# Fitting a minibinder to a tyrosine phosphatase

A tryptophan in a loop is our landmark on this target, the low molecular weight protein-tyrosine-phosphatase from Tessaracoccus. A 79-residue minibinder began with its second helix lying across that ring.

The target sequence: MTRLIFVCWGNICRSPIAERVARRMADERGLDLEIESFGISSEEAGNGIDRRAVRVLTEAGYDAANHRARRITAEDLDDALVVAVEPFHVERLEKLLPTANVHLLNDFNPDKPKGESLIDPWYGDQDGFYDTLADVEAAMPAILDAAVSPG

The starting binder: QGPPFDPSMTAEEVVASFRRWTEQRMAEAQRSGSPGELREAKRDLKRNYRAVGQAVMLRDDAEEIDDALVAIAQEALAQ

A model of the two together, with the target as the first chain:
Amino acid sequence: MTRLIFVCWGNICRSPIAERVARRMADERGLDLEIESFGISSEEAGNGIDRRAVRVLTEAGYDAANHRARRITAEDLDDALVVAVEPFHVERLEKLLPTANVHLLNDFNPDKPKGESLIDPWYGDQDGFYDTLADVEAAMPAILDAAVSPG
Amino acid sequence: QGPPFDPSMTAEEVVASFRRWTEQRMAEAQRSGSPGELREAKRDLKRNYRAVGQAVMLRDDAEEIDDALVAIAQEALAQ
């Protein structure tokens, strides 16, 4: 079973949105993937998805239940396709495990230039969470294609 | 709101600086007797935690620092 993991700062906004979108789209395509998400930091360890992210997920019909934020370890990176949300997160993850297969989420988005961060919506209002969901949805088909490709 | 910590600081120095700031900010909010000021102080604490965490995340000792900062922040946020 191929592992696909998403990583953001606190594991309550961006990476849970990506995880839940990926789970539904993979299920719709009949893909056999193990899908998880983690944070760079332990800031929100044990907490559920941010209420503003829950709102946009549930309005769009995604599952938002039973999330517990957690910090990523080197062990979590092994033998997985890893998708992080900011270039500095990619650098951190490559430092944590130099052999890790880490990519930037927006590099999979056909509507975005290479190297662009998925903007952290935590600092803004509810509207930013709709933008986050849209960007994740736009990137997800290519992410799933990469996850099931041989090699 | 404090600036990012100096890159030359040891892990111990980063943690000590964050603890001092946190204790001072929370004490100010408690002295005010204002629930609104306490909420603002907790928001300030989360912002400062993120600023420090991002400033140190490429360091070899980033996880050690994160563990210590989280413990300080969680204690302060829990009332």

Every structure and binding effect you will meet here came from computation, and none from measurement. Each mutant was built on the best design so far, which I will call the template.

## K46R

Binder K46, in helix 2, formed a salt bridge with target E44 and rested against W122. With arginine there, the mutant seemed in prediction to bind about as strongly as the template. Arginine made the same contacts, so either long, positive side chain probably served. Lysine stayed.

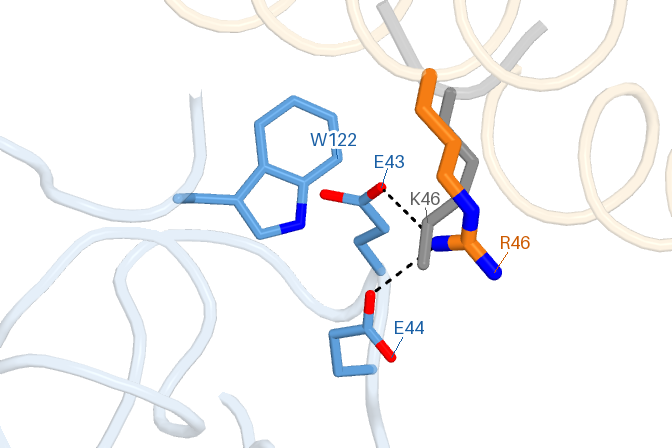
K46R beside target E43, E44 and W122, with the old side chain gray, the new one orange and target residues blue. These views use one predicted model apiece and draw its polar contacts as dashes; only those that persist from model to model count as bonds in the text.

## E63D

In helix 3, binder E63 lay against target R71 and paired with R92. Shortening it to aspartate appeared beneficial to predicted binding. D63 formed salt bridges with both arginines, suggesting that the shorter chain held its charge better between them. This mutant became the template.

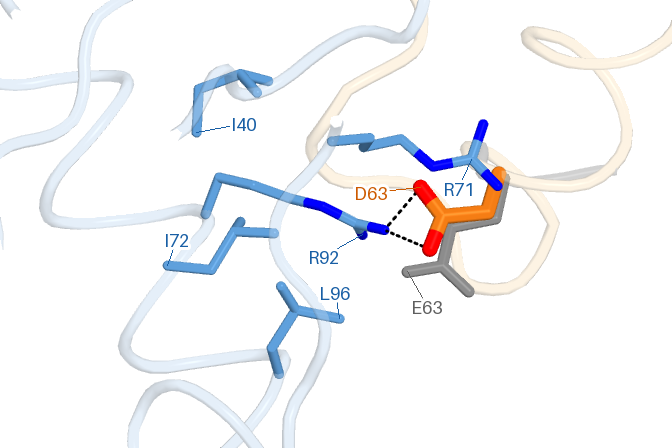
E63D with target R71 and R92.

## L58F

Binder L58, in the loop after helix 2, leaned on target E91 and R92. Phenylalanine here made for a far worse predicted binder. The ring kept those neighbors, but binder M57 lost touch with target H89. Extra bulk may have shifted the loop, although the contacts hardly explain so large a loss. Leucine remained.

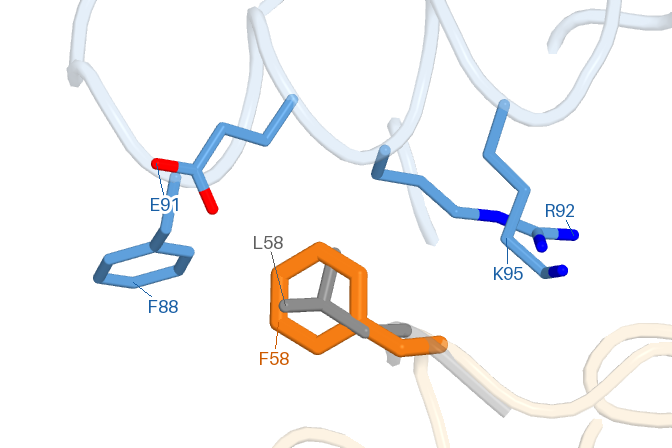
L58F among target F88, E91, R92 and K95.

## K46R alongside D63

In the template carrying D63, binder K46 paired with target E43 as well as E44, and touched W122. The arginine mutant was again expected to bind about as well as the template. It gave up the E43 bridge, apparently at little cost, and was not kept.

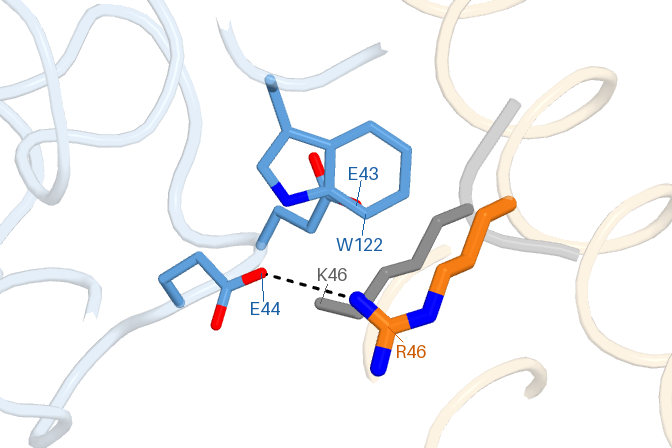
K46R near target E43, E44 and W122.

## A62L

Binder A62, in helix 3, only grazed target R92. Following its substitution by leucine, the complex showed severely impaired binding in the model, so alanine stayed.

Leucine did settle against target R92, but binder M57 lost its backbone hydrogen bond to that residue. Binder Q54 also left target W9, and binder Y49 switched its hydrogen bond from the target's E43 backbone to S41. Perhaps the branched side chain fitted only by displacing its neighbors.

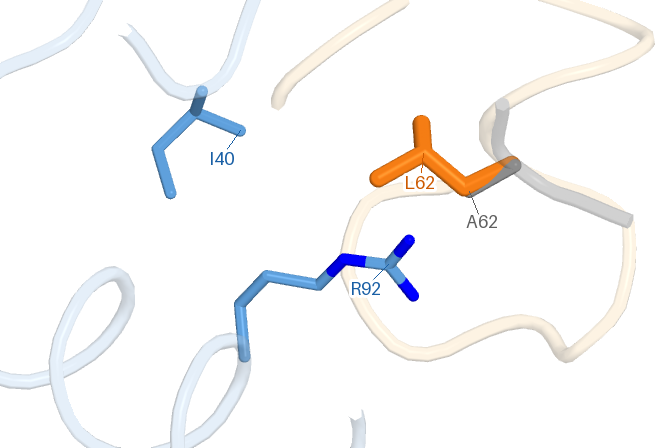
A62L with target I40 and R92.

## R50K

Binder R50, in helix 2, lay against target W9 and W122 and formed salt bridges with E43 and D120. The lysine mutant seemed to match the template in predicted affinity. K50 kept target W9 and D120, lost E43 and W122, touched Y123 and approached the positive R14. A long chain delivering charge to D120 may have been enough. Arginine was retained.

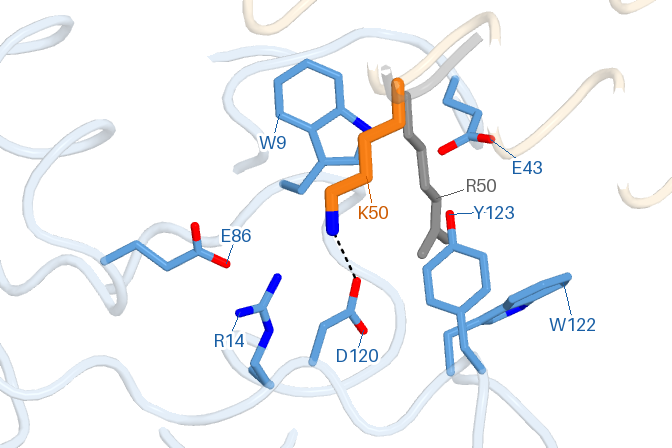
R50K among target W9, R14, E43, D120, W122 and Y123.

## Q54E and D63P

Here two substitutions came together. Binder Q54, which touched target W9, became glutamate, and binder D63, which bridged target R71 and R92, became proline. The pair appeared strongly detrimental to computed binding and was dropped.

E54 still touched target W9 but sat near the negative E86, while P63 lost the salt bridges. Repulsion, lost charge pairing or proline's strain on a helix could each have contributed, and we cannot separate them.

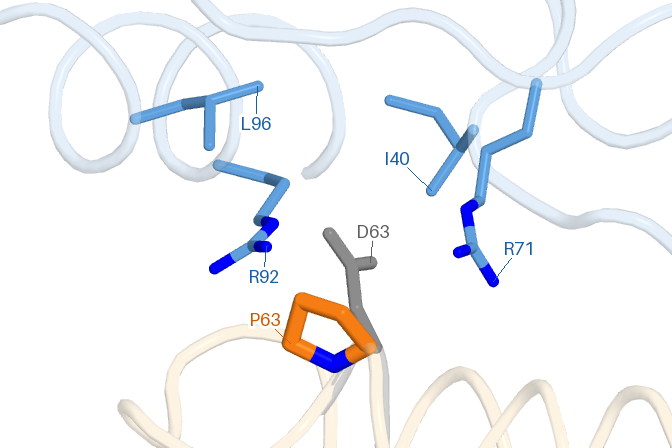
D63P with target R71 and R92.

## A62F

Binder A62, still scarcely reaching target R92, now became phenylalanine. Against this target, that made for a better predicted binder and a new template.

The ring nestled against target W9, I40, S41 and R92. Binder R50 gained contact with target Y123, and binder M57 with target I40, though binder Y49 lost its hydrogen bond to the target's E43 backbone. Recall that leucine here reached only R92. A flat ring probably spanned a hollow that leucine could not fill.

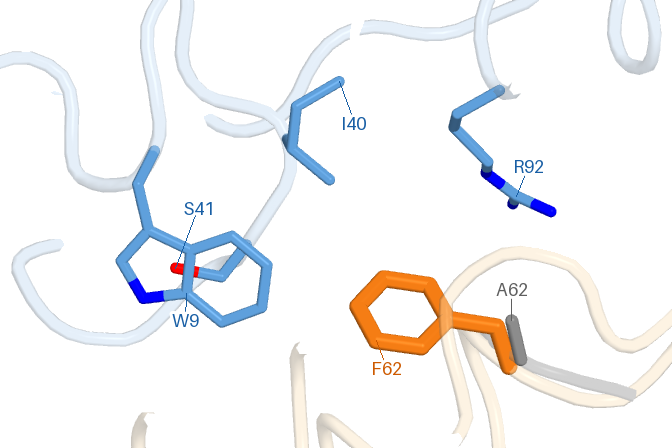
A62F among target W9, I40, S41 and R92.

## R50V and D67Y

Valine replaced binder R50, which engaged target W9, E43, D120, W122 and Y123, and tyrosine replaced binder D67, a partner of target R71. This mutant was predicted to bind far less avidly than the template, and was set aside.

V50 retained only target W9, and Y67 merely brushed target S42. Both positions lost their salt bridges, a plausible cause, though neither can be blamed alone.

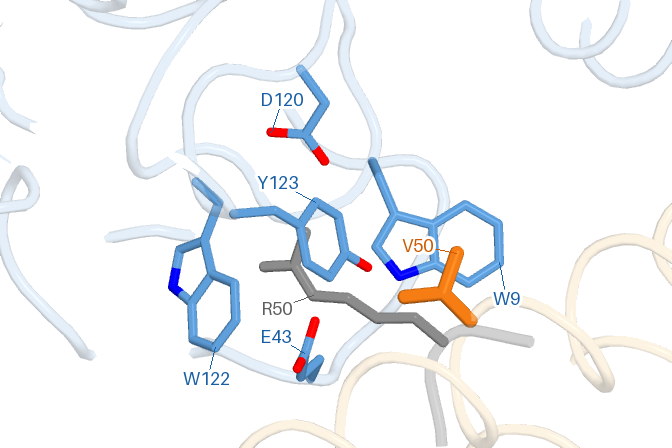
R50V with target W9, E43, D120, W122 and Y123.

## R50F and D66N

The same well-connected binder R50 became phenylalanine, while binder D66, hydrogen-bonded to target S42 and paired with R71, became asparagine. Following these substitutions, modelled binding was greatly impaired, and the template stood.

F50 touched target W9 and Y123 but had no charge for the acids. N66 hydrogen-bonded to target S41, S42 and R71 without a salt bridge, and binder K46 lost its bridges too. New hydrogen bonds apparently could not replace the charge pairs, but each substitution's share is unknown.

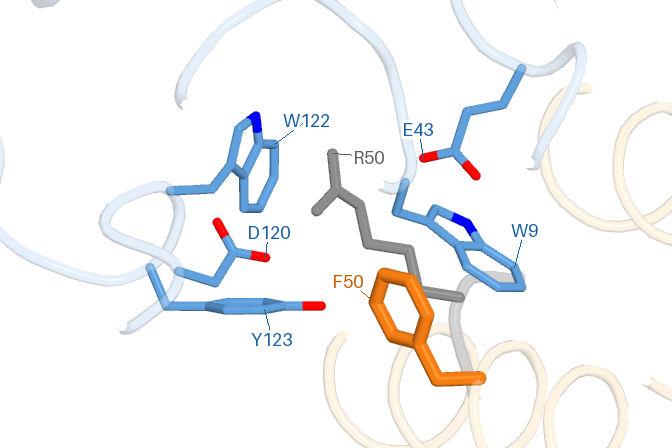
R50F with target W9, E43, D120, W122 and Y123.

## S8D

Binder S8 sat in a loop with no lasting contact with the target. The aspartate mutant seemed, by computation, to bind about as strongly as the template. D8 found no partner either, presumably lying too far away to matter, and was not kept.

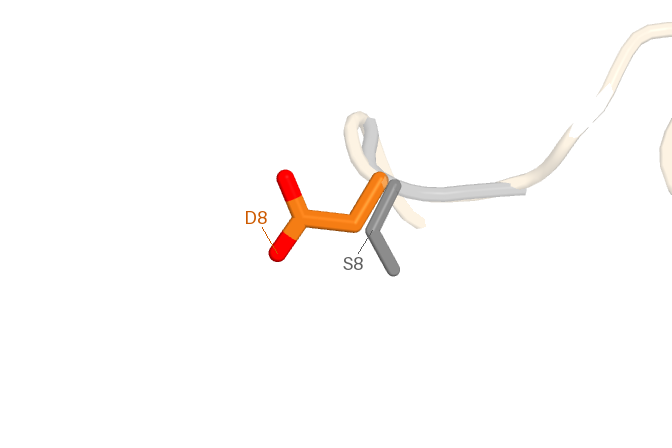
S8D, with no target residue near enough to draw.

## Q54Y and D63K

Tyrosine replaced binder Q54, beside target W9, and lysine replaced binder D63, between target R71 and R92. Together they appeared inconsequential for predicted binding.

Yet the contacts changed considerably. Y54 lay against target W9 and F88 and hydrogen-bonded to E86 and H89, while K63 lost the salt bridges and put positive charge beside target R71. A gain may have cancelled a loss, but neither substitution was tried alone. Neither went forward.

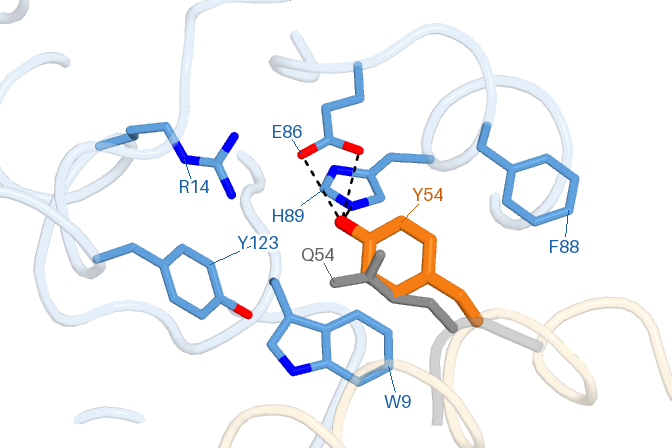
Q54Y among target W9, E86, F88 and H89.

## F62E

Binder F62 occupied the space bounded by target W9, I40, S41 and R92. Glutamate there made for a much worse binder in the prediction. It formed a salt bridge with target R92 but surrendered the ring's packing, and binder M57 and L58 each lost an interaction with that arginine. Charge pairing was probably a poor exchange for filling the hollow. Phenylalanine stayed.

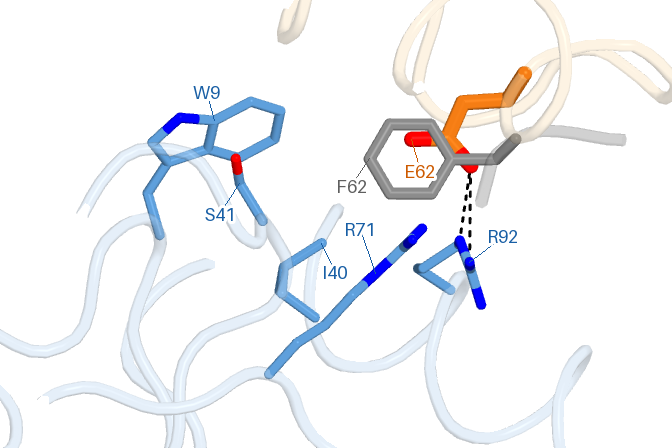
F62E with target W9, I40, S41 and R92.

## Q54N

Binder Q54, resting on target W9, was shortened to asparagine. The mutant was expected to bind about as well as the template. N54 hardly reached the tryptophan, and binder R50 slipped off target Y123, suggesting that neither contact was essential. The template was unchanged.

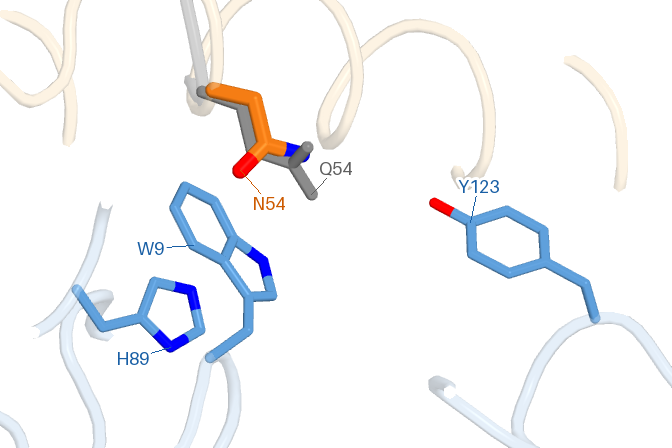
Q54N near target W9, H89 and Y123.

## Q54R

Arginine then took the place of binder Q54 beside target W9. Following this substitution, the complex showed essentially unchanged computed binding. R54 paired with target E86, while binder R50 lost target D120 and Y123, so one salt bridge may simply have replaced another. Glutamine remained.

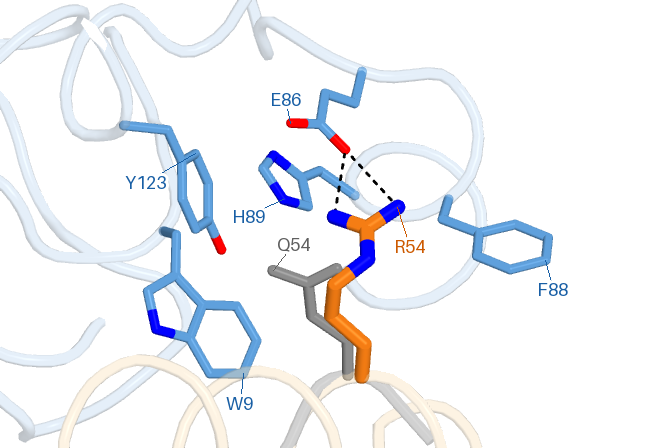
Q54R near target W9, E86 and Y123.

## Q54F

Phenylalanine was also tried in place of binder Q54, the neighbor of target W9. Its predicted affinity seemed about equal to the template's, and it was not adopted. The ring turned to target F88, while binder R50 lost target W9 and Y123, and binder M57 lost target I40. The position looked tolerant, trading contacts without net gain.

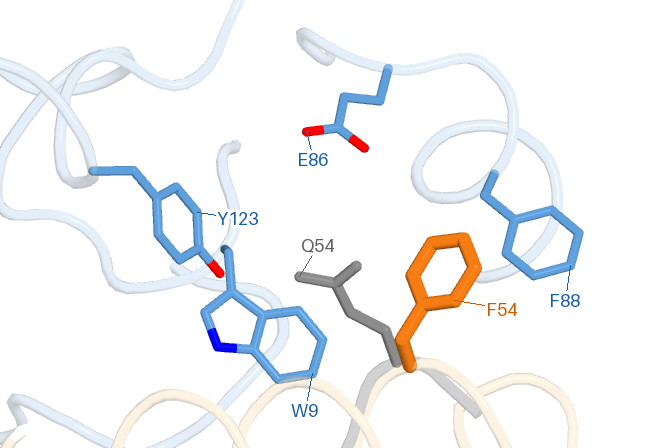
Q54F near target W9, F88 and Y123.

## Y49L and V70T

Binder Y49, lying on target W9 and E43, became leucine, and binder V70, just skimming target S42 and E43, became threonine. The pair appeared beneficial to predicted binding and was carried forward.

L49 kept only target E43, while T70 settled against target S42 and E43 and hydrogen-bonded to the serine. Binder R47 gained a hydrogen bond to the backbone of target Y123, although binder K46 lost its bridge to target E43 and binder R50 neared the positive target R14. Threonine's hydroxyl may have suited this polar loop, and leucine may have let helix 2 resettle, but the credit belongs to the pair.

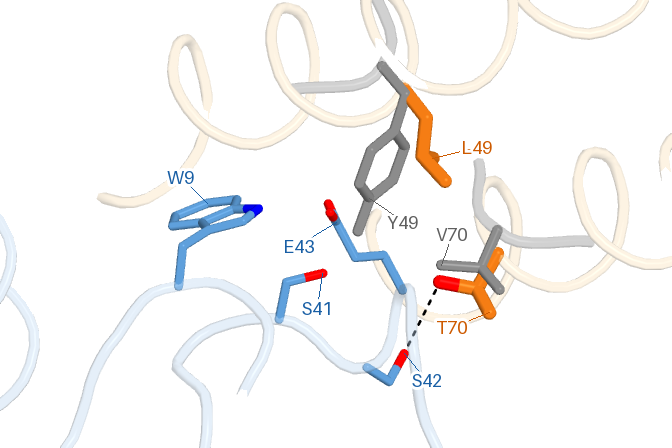
Y49L and V70T with target W9, S41, S42 and E43.

## Y49L, A62F, E63D and V70T together

The best design overall carried these four substitutions. It was predicted to bind far better than the starting binder, with a confidently modelled interface.

Its sequence: QGPPFDPSMTAEEVVASFRRWTEQRMAEAQRSGSPGELREAKRDLKRNLRAVGQAVMLRDDFDEIDDALTAIAQEALAQ

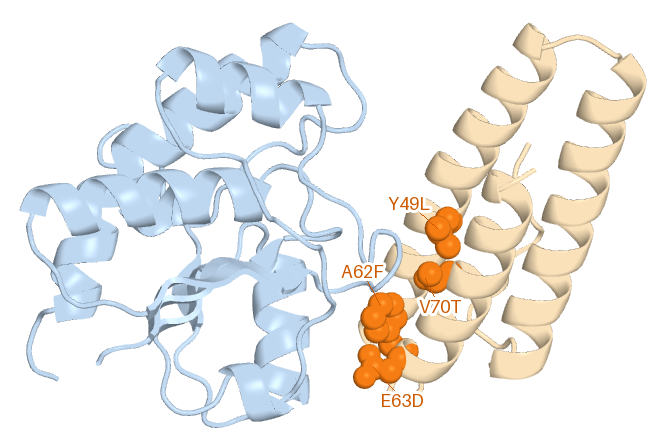
The final complex, with the target pale blue, the binder pale orange and side chains that differ from the start as orange spheres.

So what did this target want? At the center, the predictions favored an aromatic ring at binder position 62, sharing target W9 and R92 with binder M57. They favored a long, positive side chain at binder position 50, reaching past target W9 to D120. Along helix 3, they favored aspartate at 63, between target R71 and R92. Binder D66 and D67 also paired with R71, though each was changed only in combination. Leucine at 49 and threonine at 70 were favored together, while position 46 accepted lysine or arginine and position 54 tolerated varied side chains.

The predictions argued against leucine or glutamate at binder position 62, phenylalanine at 58, and the combinations that removed the charge at 50 or put proline at 63.